A nanobody against a bacterial SET domain methyltransferase

The starting design was a 115-residue nanobody that sat with its three CDR loops and part of its framework against an aromatic-rich surface of a bacterial SET domain-containing protein-lysine N-methyltransferase.

Target sequence: MPKPKIFTESDFDVRPSTIKGAGQGLFAKTHIREEDTIGYYTGEVIDENAFHDPERPFSAYVLWVCRTHIIIGEGPKANYTRYINHSDEPNAFLVVSHRWKSARFEALCDIAPGEEIFFNYGEDYWE

Starting nanobody: QVQLVESGGALVQPGGSLRLSCAASGFTFRINAYRWYRQAPGKEREWVAGMYVMGGFTSYEDSVKGRFTISRDDARNTVYLQMNSLKPEDTAVYYCNVYSRGNYWGQGTQVTVSS

Structure prediction before any mutation:
Amino acid sequence: MPKPKIFTESDFDVRPSTIKGAGQGLFAKTHIREEDTIGYYTGEVIDENAFHDPERPFSAYVLWVCRTHIIIGEGPKANYTRYINHSDEPNAFLVVSHRWKSARFEALCDIAPGEEIFFNYGEDYWE
Amino acid sequence: QVQLVESGGALVQPGGSLRLSCAASGFTFRINAYRWYRQAPGKEREWVAGMYVMGGFTSYEDSVKGRFTISRDDARNTVYLQMNSLKPEDTAVYYCNVYSRGNYWGQGTQVTVSS
């Protein structure tokens, strides 16, 4: 089996999305193979009580893993995966794990340099 | 124009049931969550129930677990709160909240549980 590739921020560009109105998007700078882990979604971790505080400001970067692990993809712990936008024609998918309290993006197919990375927000995979 | 319209609040006896509705319209962005909050006189607004679109999770504040059920009609963009076995301490103004590119709040609907 080929050795899993580990990507870092330098393997990606953040620039205006190809989707109108989506703001910034994430673009590959290198070839990403089908089933490669693109990256883990990271940020501030809060529980549901903190999330539901009516005085907590809105964030566009909320990713719900479980009641004790909600990731806010903002601040110094956030990474490049926060820029992955939704598409009905995705080239990546989200894998959420309650057991490992993690969320990661995997490539659904080969992604060429220069392509924008997308996932389908409604078609996540659970472990 | 984003609009949230709550309905279904009423006066009901202890042990009774009510179903609250929240019709959501004008949203052009993905809705991440639907939530219900309530506020009793002189108290802070508190969370009651939530439904997270991604993963299909529902969650409830401890005092309403087993009595309240949040649900959604996908075709109508309407969220519901079924409230059973109502108690006087459930008396409050109930607010619908939509989490989508912002926090959006309804005007509230009054629920009164009294003998």

Residues were numbered sequentially along each chain, without an antibody numbering scheme. All the structures and effects described here came from computational prediction of the interface, and none was measured.

In CDR1, R30 and N32 met the target's Y121, while R35 joined framework residues Y37 and W47 in hydrogen bonding to the target helix that carries F51 and H52. In CDR2, Y52 and F57 lay against the target's W64, M54 reached its L94 and Y121, and S59 hydrogen bonded to its E48. From CDR3, Y99 packed against the target's F51, F58 and V62. This design served as the first lead.

Round 1 tried R35->S/S59->E, and predicted binding was much weaker. The nanobody could no longer be placed reliably. R35 had hydrogen bonded to the target's H52 and F51 backbone, a reach that serine would struggle to match. Glutamate at 59 also put a negative charge where a hydroxyl had bonded to the target's acidic E48. Either change could have been responsible.

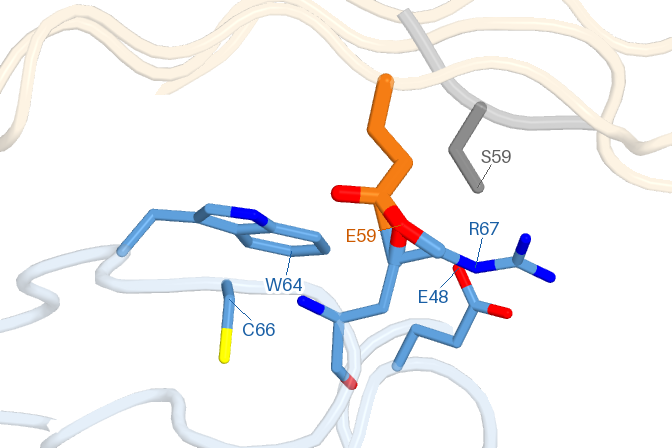
The S59->E site with target residues E48, W64, C66 and R67, showing the old side chain in gray, the new one in orange and the target in blue. These views use one predicted model apiece and draw its polar contacts as dashes; the text counts only contacts that most of the models share.

In round 2, Y99->W/R101->N was predicted to be very harmful, leaving no trustworthy binding mode. Y99 had nestled among the target's F51, F58 and V62 and hydrogen bonded to the backbone of target S59, whereas R101 only grazed F58. The bulkier tryptophan, lacking a hydroxyl, was the likelier cause, although it was not tried alone.

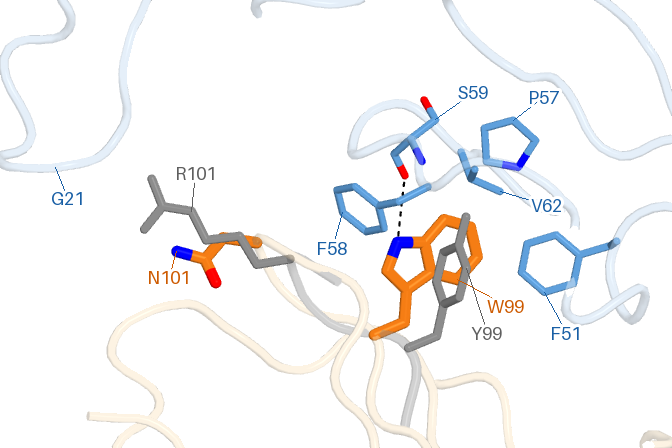
Y99->W/R101->N beside target residues F51, F58, S59 and V62.

Round 3 brought N32->L/R101->T, and the design was predicted to bind more tightly. N32 had made a hydrogen bond to the target's Y121, and leucine replaced it with packing against F58, A60 and Y121. T101 brushed the target's F58 just as arginine had. A nonpolar side chain plausibly suited this hydrophobic patch, though the gain belonged to the pair. Both mutations were carried forward.

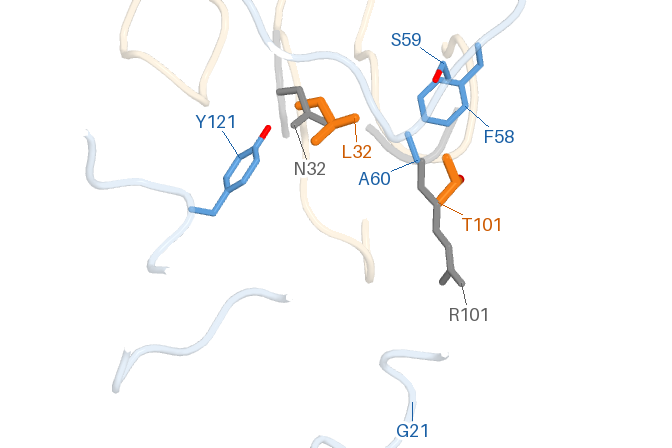
N32->L/R101->T near target residues F58, A60 and Y121.

With M54->W/G55->N in round 4, predicted binding was essentially unchanged. In the current lead, M54 lay against the target's L63, L94, F119 and Y121, and tryptophan retained all but F119. The backbone of G55 had hydrogen bonded to the target's D124 and W126, while asparagine merely skimmed W64. The site apparently had room for a large ring, but the pair offered no advantage and was dropped.

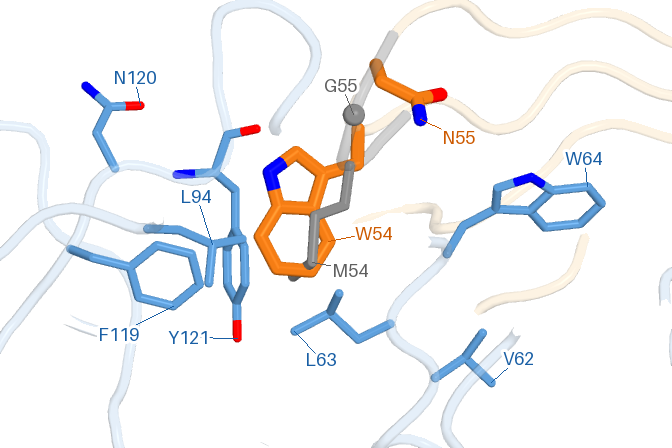
M54->W/G55->N with target residues L63, W64, L94, F119 and Y121.

Round 5 introduced F57->Q/S100->P, which made predicted binding far weaker. No dependable placement emerged. Glutamine removed a ring that had rested on the target's W64. S100 had hardly touched the target's F58, but proline restricts the backbone and might have distorted CDR3 right next to Y99.

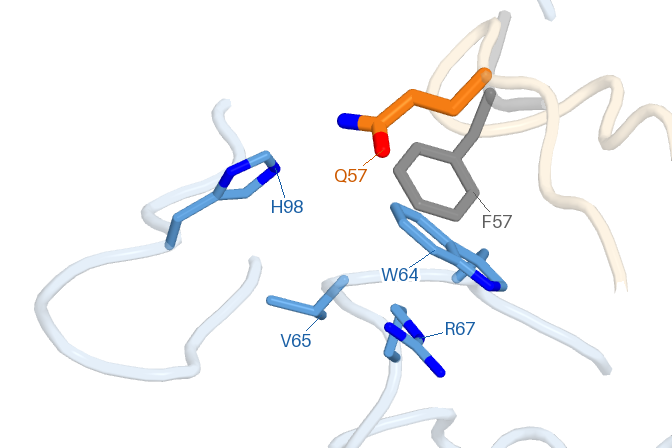
The F57->Q site with target residues W64, V65, R67 and H98.

For M54->P/F57->H, in round 6, predicted binding was stronger. Histidine kept a flat ring against the target's W64, while proline gave up methionine's contacts with L63, L94 and F119 and retained only Y121. The nanobody also shifted, so that L32 left the target's F58 and A60, and R35 stopped packing against its F51. These losses did not explain an improvement, though proline may have stiffened CDR2 in a useful shape. The pair entered the current lead.

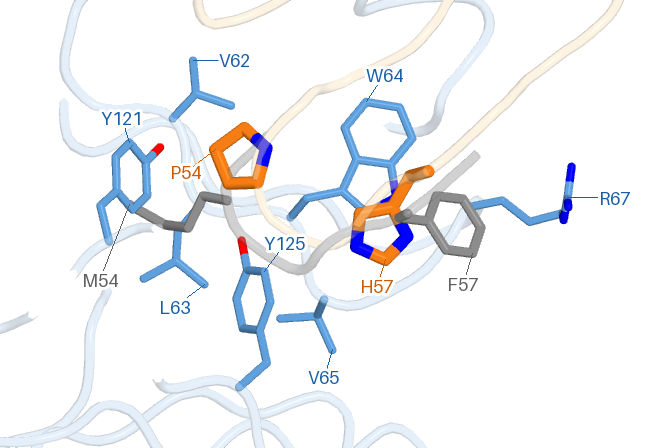
M54->P/F57->H among target residues L63, W64 and Y121.

Round 7 tested Y52->F/G102->M, a combination predicted to be harmless. By now the nanobody's Y52 packed against the target's F51, V62 and W64 and hydrogen bonded to Y121 and the V62 backbone. Phenylalanine lost those bonds but packed against all four residues, suggesting that the ring mattered more than the hydroxyl. Methionine, like glycine, was only at the edge of the target's F58. The current lead stayed as it was.

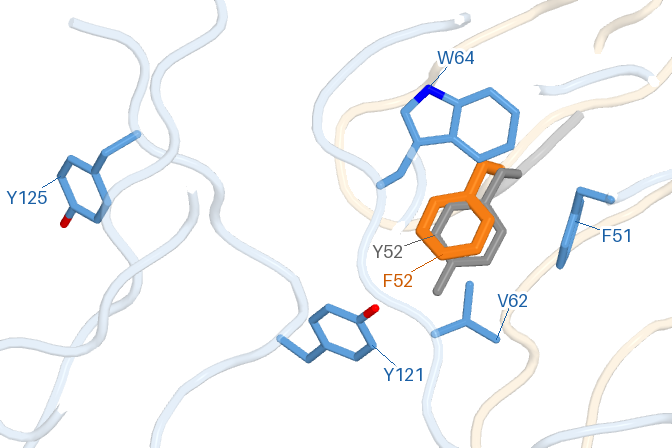
Y52->F surrounded by target residues F51, V62, W64 and Y121.

The round 8 design, L32->F/Y52->F, was predicted to bind more weakly. F32 met the target's Y121 as leucine had, but F52 now reached only V62 and W64, without F51 or Y121. Since Y52->F had been tolerated with a different partner, the larger ring at 32 may have kept F52 from seating fully.

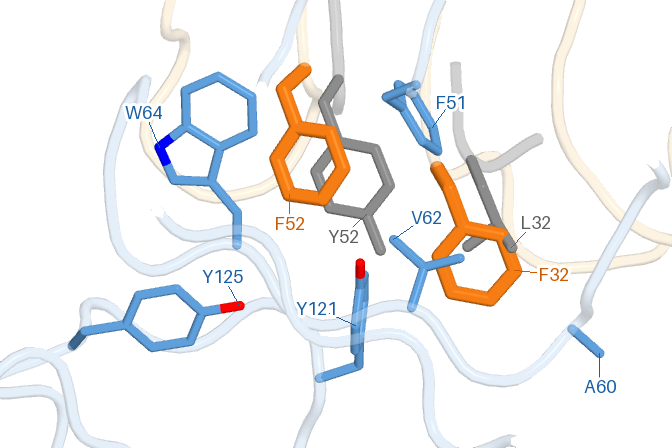
L32->F/Y52->F with target residues F51, A60, V62, W64 and Y121.

In round 9, A33->S/Y52->E weakened predicted binding sharply. The position of the nanobody became uncertain. A33 had made no lasting contact with the target, so suspicion fell mainly on glutamate, which swapped a ring for a charge among hydrophobic side chains. Burying a charge without a partner is generally costly.

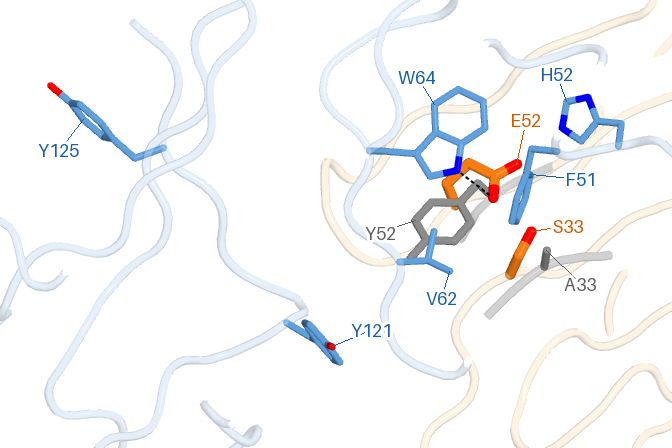
A33->S/Y52->E near target residues F51, V62, W64 and Y121.

Round 10 made the CDR3 mutations T101->V/G102->W, and these were predicted to be very harmful. Both positions only grazed the target's F58, before and after, so the added hydrophobic bulk found little to grip. Over in CDR2, Y52 lost its packing and its backbone hydrogen bond with the target's V62. The damage may therefore have been indirect, through a change in how the loops sat.

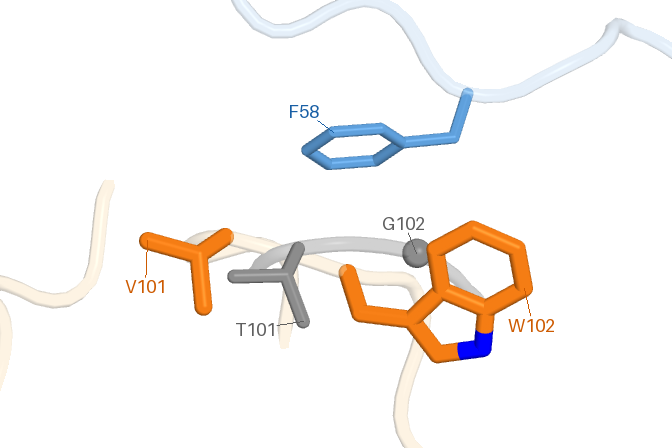
T101->V/G102->W next to target residue F58.

After Y52->Q/P54->G in round 11, the nanobody was predicted to bind far more weakly. Of tyrosine's partners on the target, glutamine kept only W64, and glycine left just a faint touch on Y121 and G122. Framework W105 picked up packing against the target's own P54, which did not make up the difference. Lost aromatic surface and a more flexible CDR2 could both have contributed.

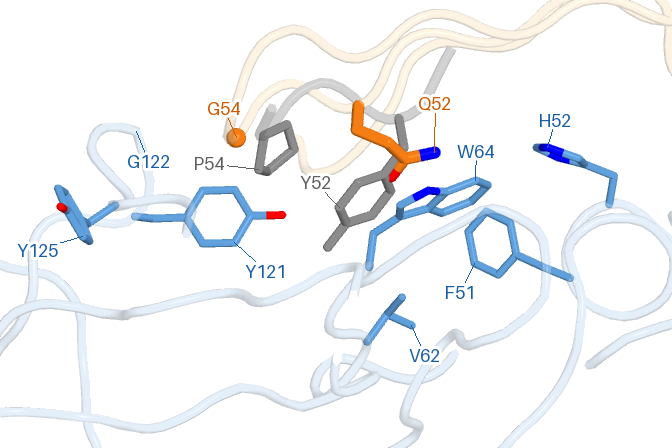
Y52->Q/P54->G with target residues F51, V62, W64, Y121 and G122.

Round 12 combined R35->I/Y52->F, and predicted binding was much weaker. R35 had packed against the target's H52 and hydrogen bonded to its F51 backbone, a bond that isoleucine's side chain cannot make. The nanobody moved, leaving both I35 and F52 against only the target's W64. F29 and L32 gained contacts in the target loop around F58, but R30 lost its hydrogen bond to target H86, and Y37 lost its hold on target H52 and P54. Together with round 1, this suggested that arginine helped position the nanobody on the helix.

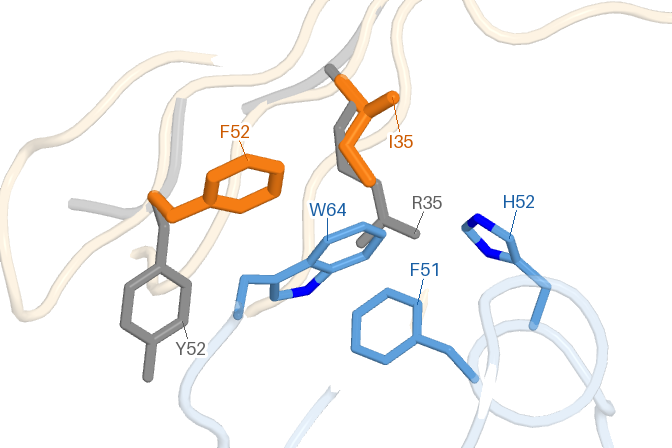
R35->I/Y52->F with target residues F51, H52 and W64, the old binder laid onto the new pose.

Y52->Q/N103->T, in round 13, was predicted to be severely harmful. Glutamine again reached only the target's W64, and W105 again met target P54. N103 had lightly touched the target's R56, P57 and F58, and threonine brushed F58 alone. Seeing the same pattern as in round 11, this time with the nanobody's proline intact, pointed toward the missing ring at 52.

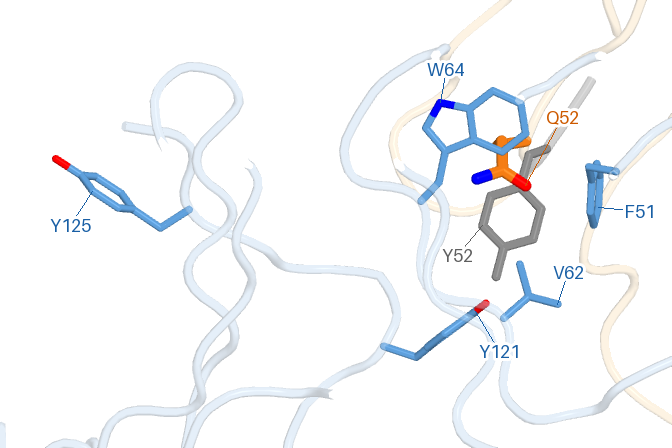
The Y52->Q site with target residues F51, V62, W64 and Y121.

In round 14, Y52->T/P54->G gave far weaker predicted binding. Threonine retained only the contact with the target's W64, and glycine scarcely reached Y121. L32 gained the target's F58 and W105 gained its P54, without rescuing the design. Threonine offered a hydroxyl, but was probably too short to span the pocket that tyrosine had filled.

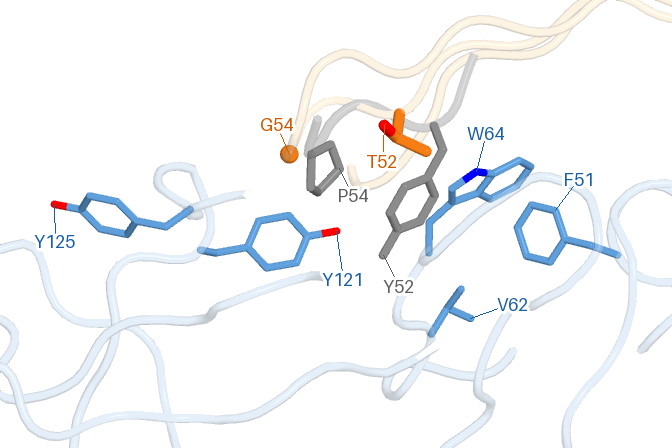
Y52->T/P54->G near target residues F51, V62, W64 and Y121.

Round 15 paired F29->S/Y52->F, and the nanobody was predicted to bind more tightly. As in round 7, F52 gave up tyrosine's hydrogen bonds and packed against the target's F51, V62, W64 and Y121. Neither phenylalanine nor serine at 29 made steady contact with the target, so the contacts did not explain why this pair did better. An indirect effect on the shape of CDR1 was possible, but neither mutation could be credited alone. Both were kept.

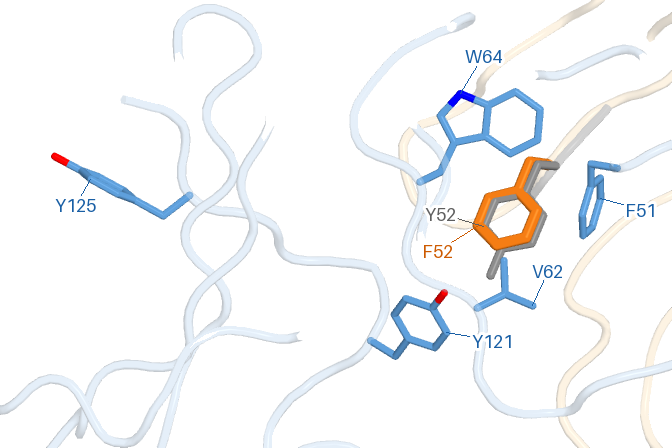
The Y52->F site with target residues F51, V62, W64 and Y121.

That design was the best overall, carrying F29->S/N32->L/Y52->F/M54->P/F57->H/R101->T. Its interface was modelled with confidence, and its predicted binding was much stronger than that of the starting design.

Final nanobody: QVQLVESGGALVQPGGSLRLSCAASGFTSRILAYRWYRQAPGKEREWVAGMFVPGGHTSYEDSVKGRFTISRDDARNTVYLQMNSLKPEDTAVYYCNVYSTGNYWGQGTQVTVSS

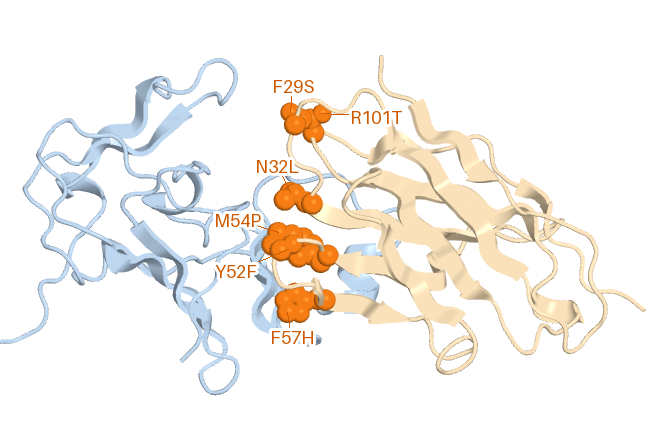
The whole final complex, with the target in pale blue, the nanobody in pale orange and the side chains that differ from the start as orange spheres.

Above all, the predictions favored an aromatic ring at nanobody position 52, set among the target's F51, V62, W64 and Y121. Tyrosine and phenylalanine could both serve, whereas every design with glutamate, glutamine or threonine there fared far worse. Around that center, the preferred designs placed leucine at 32 and proline at 54 against the target's Y121, a ring such as histidine at 57 against its W64, and tyrosine at 99 against its F51 and F58.

On the target's helix, the predictions favored keeping the nanobody's R35, Y37 and W47 around H52, with a neutral hydrogen-bonding serine at 59 facing E48. Elsewhere, R30 supplied a hydrogen bond to the target's H86. The changes to avoid, each seen only as part of a pair, were replacing R35 with a short or nonpolar side chain, putting an acid at 59, glycine at 54, glutamine at 57 or proline at 100, and adding larger rings at 32, 99 or 102. Overall, the modelled target preferred well-fitted rings and compact nonpolar side chains to sheer bulk.